User: What surface of Streptococcus Aquaporin Z does this nanobody cover?

Target, possibly one domain of the protein: MKEFLMEKIQTSQPYTNAELAWLLENIGHPVPAIRDELVYASFCHIFLEGLVTREQAQSLLQFSQETSPLSLESSTLK

Starting nanobody: QVQLVESGGGLVQAGGSLRLSCAASGRTDNIIFIGWFRQAPGKEREIVGAIMLNLGPPYYADSVRGRVTISRDYAQNTVYLQMNSLKPEDTAVYYCAALTVDGNYGITRPENYAYWGQGTQVTVSS

Co-folded model of the target and the binder:
């Protein structure tokens, strides 16, 4: 998965749910080359080129809301 | 409906610093990105940077990288743009904008953002 995703940053191909799940699981990875050069770089690539479906975007939003200690809009989230 | 209100613009000398604020209110639970854009006279509106959910550090455009910081205050529902080492070419109207889950997801494209503030003028004198 890791080597495949490193190469995928060089493409404009859509991301699968399995690939997104792997990236989400590795956001806090202790190795900087994985955390920063792969995971963060992949999300930058995704959002610069819009490489997700609406359903995938909703899943990323839900993940962010569930993992944040405080919501961006505390009175309106849930 | 989402309301965005920018503040903090003004006149500053080159090399100076300025902090802009974007207060968000209304229905904000479907917002994917909050971004800062700017439009200089005779130029197109361009991305400055944006918060990418809770998925990592904010995105910054190359033209401002290292000179700006985007942060948020969850309790006040406010996003900040801290600008340092300002140059005359940073002179522009600065806007905050919100991109929702119902739109398209290219973070740098102004047409993908559904809600916009009124803008705040930043003028950098030499």
């Amino acid at each position: 998965m890791k080597e495949f995703l490193m190469e995928k940053i060089q493409t404009s191909q859509p991301y699968t749910n399995a690939e997104l799940a792997w990236l989400l699981e590795n956001i806090g990875h202790p190795v900087p080359a994985i955390r920063d050069e792969l995971v963060y770089a992949s999300f930058c690539h995704i959002f610069l080129e819009g490489l997700v479906t609406r359903e995938q975007a909703q899943s990323l939003l839900q993940f962010s809301q569930e993992t944040s200690p405080l919501s961006l809009e505390s009175s309106t989230l849930k | 409906q989402v309301q965005l209100v920018e503040s903090g613009g003004g006149l500053v000398q080159a090399g100076g610093s300025l902090r802009l604020s974007c207060a968000a209110s209304g229905r904000t639970d479907n917002i994917i990105f909050i971004g800062w854009f700017r439009q200089a006279p005779g130029k197109e509106r361009e991305i400055v940077g944006a918060i990418m959910l809770n998925l990592g550090p904010p995105y910054y455009a190359d033209s401002v990288r290292g000179r700006v910081t985007i942060s948020r205050d969850y309790a006040q529902n406010t996003v900040y743009l801290q600008m340092n080492s300002l140059k005359p070419e940073d002179t522009a109207v600065y806007y905050c904008a919100a991109l929702t889950v119902d739109g398209n997801y290219g973070i740098t494209r102004p047409e993908n953002y559904a809600y916009w503030g009124q803008g705040t003028q930043v003028t950098v004198s030499s």

Reply: It covers a largely helical, hydrophobic surface. CDR2 lies across target Tyr40, Phe43, Cys44, Phe47 and Leu48 and reaches Leu60 and Leu61. CDR1 and CDR3 also meet target Phe47, and CDR3 extends to Val52, Arg54 and Ala57. Numbering is sequential along each chain and follows no antibody scheme. All structures and binding outcomes here are computed predictions, not measurements.

User: What does Pro57Phe/Pro58Ala in CDR2 do?

Reply: This mutant is predicted to bind more tightly and becomes the working design. Binder Pro57 rests against target Tyr40, whereas Phe57 also reaches Phe43 and Cys44 in a shifted pose. Binder position 58 keeps its backbone hydrogen bond to Tyr40. Broader hydrophobic coverage may explain the gain, though the mutations cannot be judged separately.

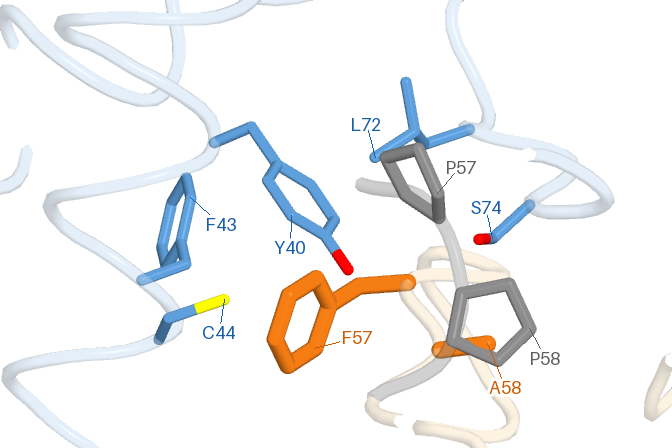
Pro57Phe/Pro58Ala near target Tyr40, Phe43 and Cys44, with the old binder laid onto the new pose, old side chains gray, new ones orange and target residues blue. Throughout, dashed lines are the polar contacts of just the one model drawn; the text counts only contacts that most of the models share.

User: And Met52Glu, in the same loop?

Reply: It is predicted to be neutral, so the working design stands. Methionine packs against target Phe47 and Leu60, while glutamate only grazes Ser64. The binder shifts and its Ile32 meets Phe47, perhaps offsetting the loss.

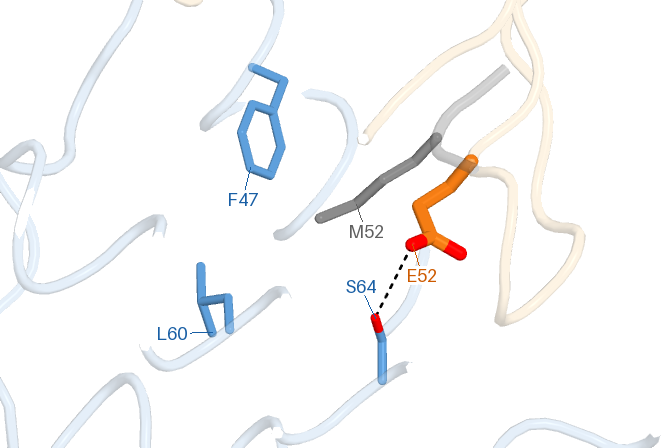
Met52Glu with target Phe47, Leu60 and Ser64.

User: How does Ile31Lys/Gly56Leu fare?

Reply: It scores below the working design. CDR1 position 31 hardly reaches target Leu61 with either side chain. In CDR2, Leu56 gains packing against target Ile27, Phe63 and Leu72, but binder Leu55, Val101 and Tyr105 lose contacts. Filling the space beside the glycine may disturb the fit elsewhere.

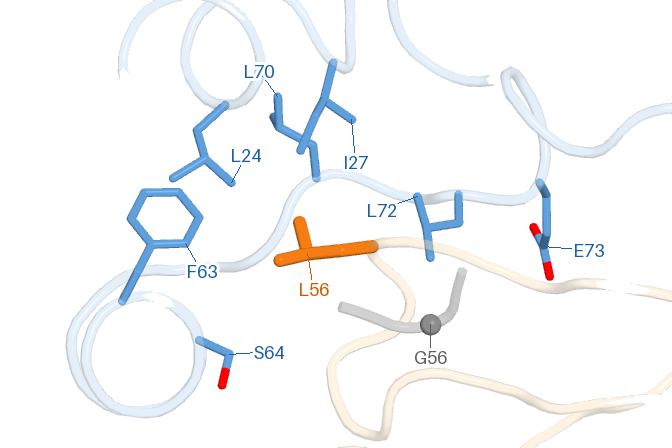
Gly56Leu with target Ile27, Phe63 and Leu72.

User: What about Gly106Tyr in CDR3?

Reply: Predicted affinity is about the same, and glycine stays. Where glycine skims the surface, tyrosine lies against target Glu49 and Gly50 and hydrogen-bonds to the Glu49 backbone. The added contacts bring no clear benefit.

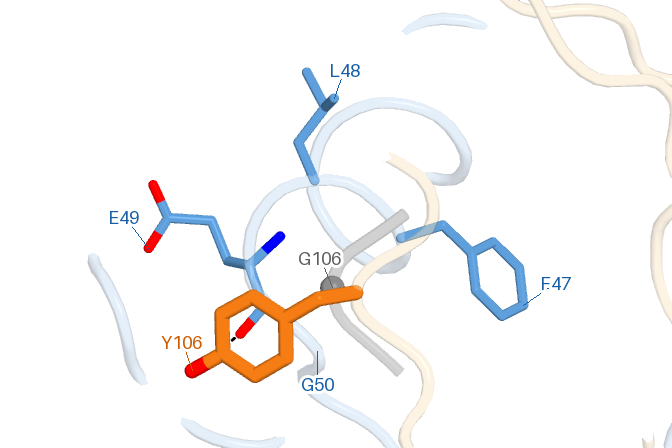
Gly106Tyr with target Phe47, Leu48, Glu49 and Gly50.

User: What happens with Phe33Ser/Asn54Leu?

Reply: Predicted affinity falls. In CDR1, the small serine gives up phenylalanine's contact with target Phe47. In CDR2, Asn54 of the working design hydrogen-bonds to the backbone of target Leu60 and Leu61; leucine touches Phe43 and Ser64, but its side chain cannot form those bonds. Either loss could matter.

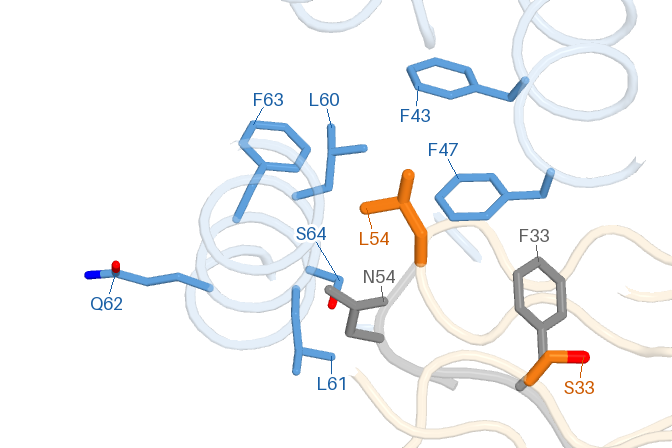
Phe33Ser/Asn54Leu with target Phe43, Phe47, Leu60, Leu61 and Ser64.

User: And Ile32Gly/Phe33Tyr, both in CDR1?

Reply: The pair is expected to hurt. Glycine loses most of isoleucine's contact with target Leu61, although Tyr33 reaches that residue while staying on Phe47. The pose shifts, and binder Phe57 leaves target Cys44. Lost packing or the added hydroxyl could be responsible.

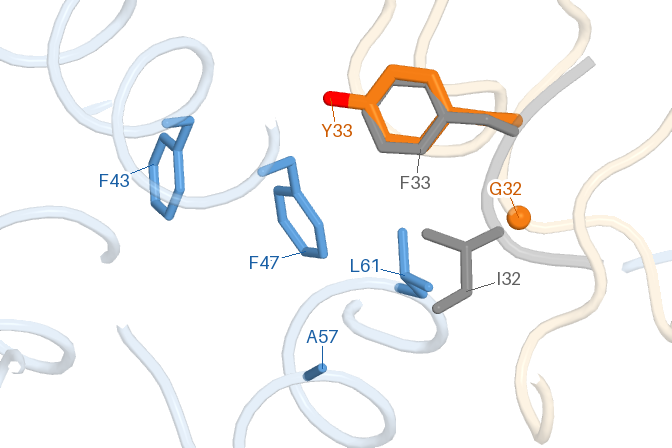
Ile32Gly/Phe33Tyr with target Phe47, Ala57 and Leu61.

User: What does Asp29Trp/Asp102Gln do?

Reply: It scores level with the working design and is not kept. CDR1 position 29 only brushes target Leu61, before and after. In CDR3, glutamine removes the salt bridge from Asp102 to target Arg54, which suggests that this charge pair is dispensable.

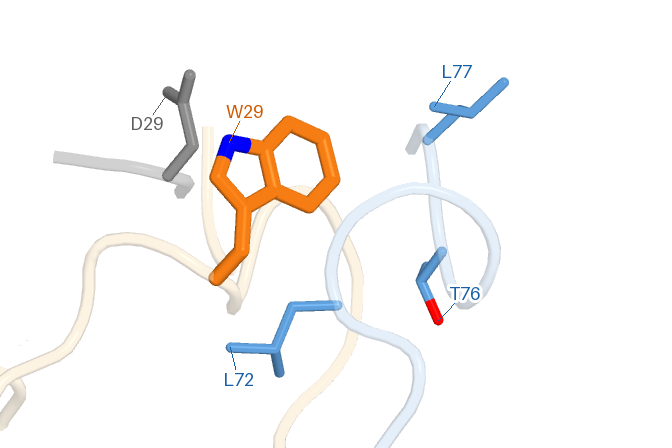
Asp29Trp with target Leu72, Thr76 and Leu77.

User: How about Asn54Met/Ile107Val?

Reply: This mutant is predicted to bind more weakly. In CDR3, valine preserves isoleucine's backbone hydrogen bond to target Phe47 and its packing with Phe47 and Leu48. Binder Met54 loses the hydrogen bonds to target Leu60 and Leu61, making it the likelier cause, though it is not isolated.

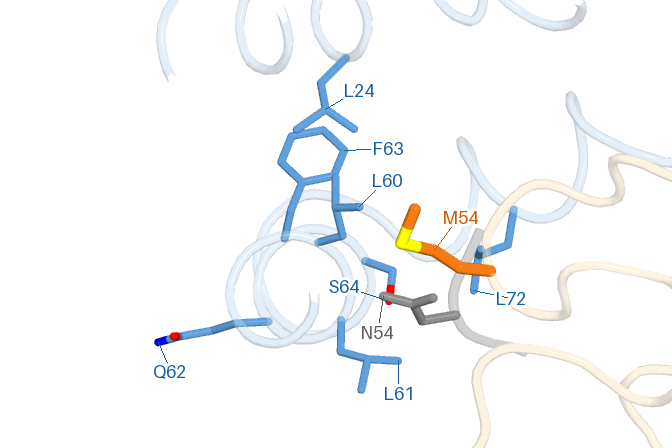
Asn54Met with target Leu60, Leu61 and Ser64.

User: And Phe33Ile/Phe57Leu?

Reply: It scores above the working design and replaces it. Binder Ile33 still meets target Phe47, and Leu57 keeps Tyr40 and Phe43 while releasing Cys44. As the pose shifts, binder Met52 and Leu55 reach target Phe43, and binder Tyr59 takes over Cys44. Together, the smaller hydrophobic side chains may let their neighbors settle closer.

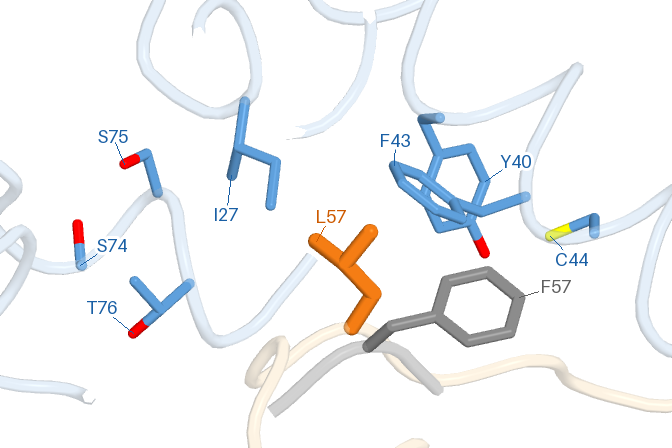
Phe57Leu with target Tyr40, Phe43 and Cys44.

User: What does Asn30Lys in CDR1 do?

Reply: It is predicted to be neutral and is left out. Both side chains make only glancing contact with target Leu61, so the new charge probably has little to act on.

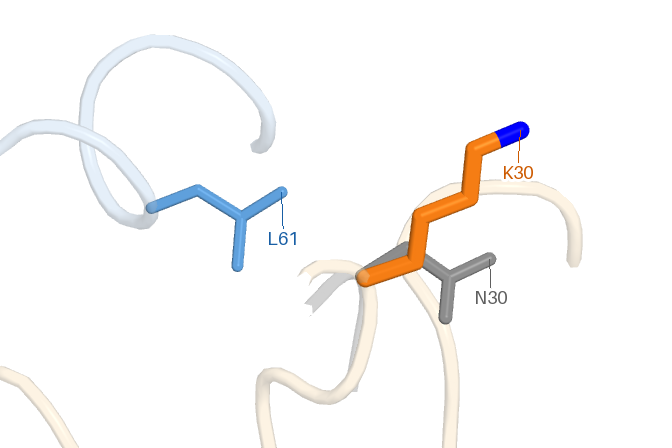
Asn30Lys with target Leu61.

User: What about Tyr59Asp/Tyr105Trp?

Reply: Predicted affinity falls sharply. In the working design, CDR2 Tyr59 covers target Cys44 and Leu48, and CDR3 Tyr105 covers Val52, Arg54 and Ala57. The mutant cannot be placed reliably, so its contacts are unknown. A charge against a hydrophobic patch or an oversized ring could be to blame.

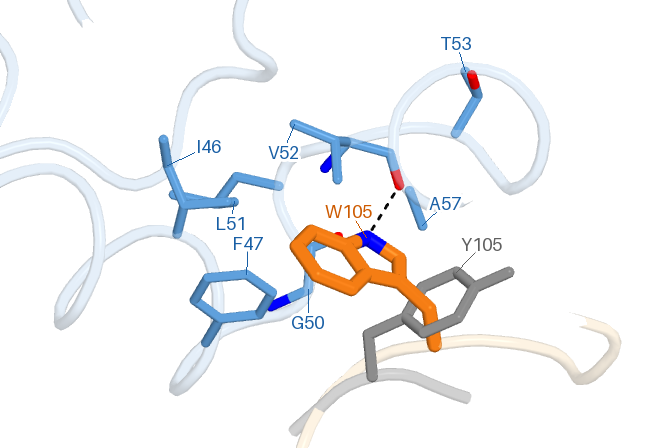
Tyr105Trp with target Phe47, Val52 and Ala57.

User: And Tyr105Val by itself?

Reply: It is predicted to be deleterious. Valine keeps target Val52 and touches Phe47 and Gly50, but loses Arg54 and Ala57. Tyrosine's longer reach across that helix seems useful.

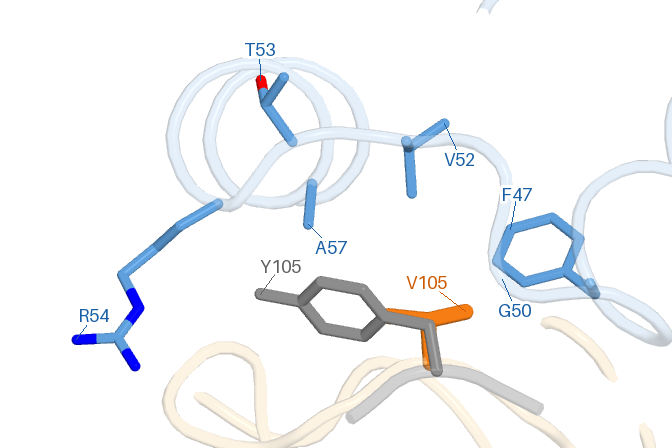
Tyr105Val with target Phe47, Gly50, Val52, Arg54 and Ala57.

User: How does Leu55Ile in CDR2 fare?

Reply: It scores about the same, so leucine stays. Both isomers sit against target Ile27, Phe43 and Phe63, a patch that apparently accepts either shape. An added backbone hydrogen bond to target Gln65 makes no evident difference.

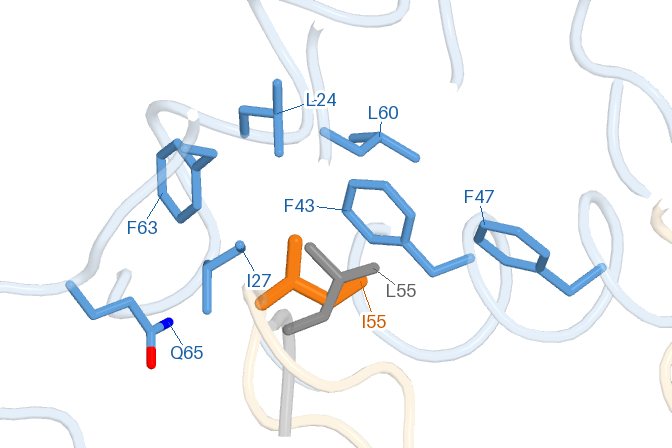
Leu55Ile with target Ile27, Phe43, Phe63 and Gln65.

User: What happens with Asn54Met/Leu55Phe?

Reply: The mutant is predicted to bind more weakly. Binder Met54 spreads over target Phe47, Leu60, Leu61 and Ser64, while Phe55 trades target Phe63 for Leu24 and Leu60. Asparagine's hydrogen bonds disappear again, and extra packing may not replace them, though the larger ring could also contribute.

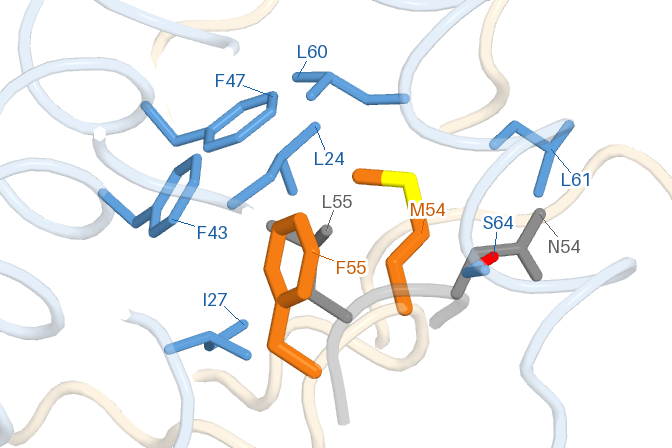
Asn54Met/Leu55Phe with target Leu24, Phe43, Phe47, Leu60 and Leu61.

User: What about Gly106Arg?

Reply: Predicted affinity rises, and this becomes the working design. Unlike glycine, arginine lies against target Glu49 and hydrogen-bonds to its backbone. Binder Met52 also gains target Cys44, and Tyr105 gains Phe47. Tyrosine forms a similar bond without benefit in an earlier working design, so positive charge near the glutamate may be the difference, although no salt bridge is modelled.

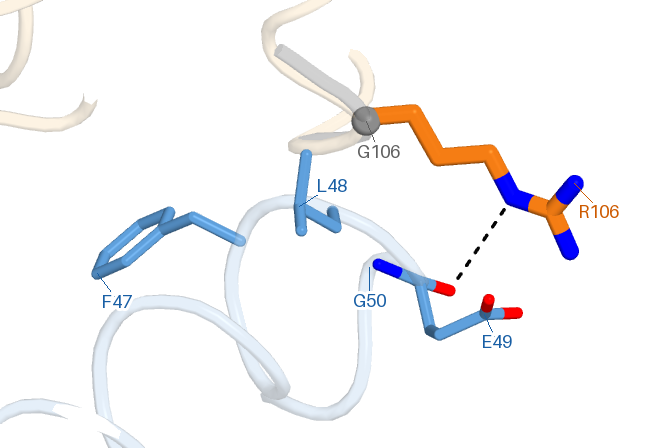
Gly106Arg with target Phe47, Leu48, Glu49 and Gly50.

User: And Ala58Pro/Arg106Gly?

Reply: Restoring these starting residues is expected to hurt, so the working design stands. Proline keeps the backbone hydrogen bond to target Tyr40, but glycine gives up Glu49, and binder Tyr59 slips off target Cys44. This fits a contribution from arginine and leaves proline's own effect unclear.

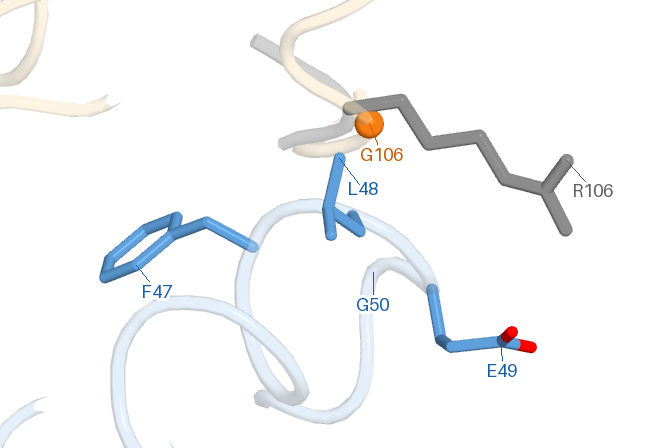
Arg106Gly with target Phe47, Leu48, Glu49 and Gly50.

User: Which design is best overall?

Reply: The one carrying Phe33Ile/Pro57Leu/Pro58Ala/Gly106Arg. It scores far above the starting nanobody, and its interface is predicted with confidence.

Its sequence: QVQLVESGGGLVQAGGSLRLSCAASGRTDNIIIIGWFRQAPGKEREIVGAIMLNLGLAYYADSVRGRVTISRDYAQNTVYLQMNSLKPEDTAVYYCAALTVDGNYRITRPENYAYWGQGTQVTVSS

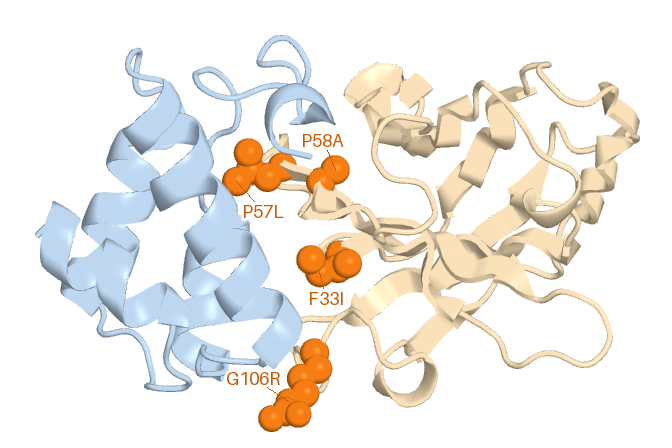
The whole final complex, with the target pale blue, the binder pale orange and side chains that differ from the start as orange spheres.

User: What does this target want from a binder?

Reply: The predictions favor hydrophobic coverage of target Tyr40, Phe43, Cys44, Phe47 and Leu48, supplied by aliphatic side chains at binder positions 33, 55, 57 and 107 and by the ring of Tyr59. Binder Ile32 and Val101 extend that coverage to target Leu61.

Around this core, they favor asparagine at binder position 54 for bonding to the target backbone, tyrosine at 105 for reach, and arginine at 106 beside target Glu49. The binder's backbone at 58 and 107 adds hydrogen bonds. Its positions 29, 30, 52 and 102 tolerate the substitutions tried.

The predictions argue against shrinking binder Tyr105 to valine. On evidence from paired mutations only, they also disfavor hydrophobic replacements for Asn54, very small residues at 32 or 33, bulk at 56, and especially Tyr59Asp/Tyr105Trp. Added contacts alone do not reliably raise predicted affinity.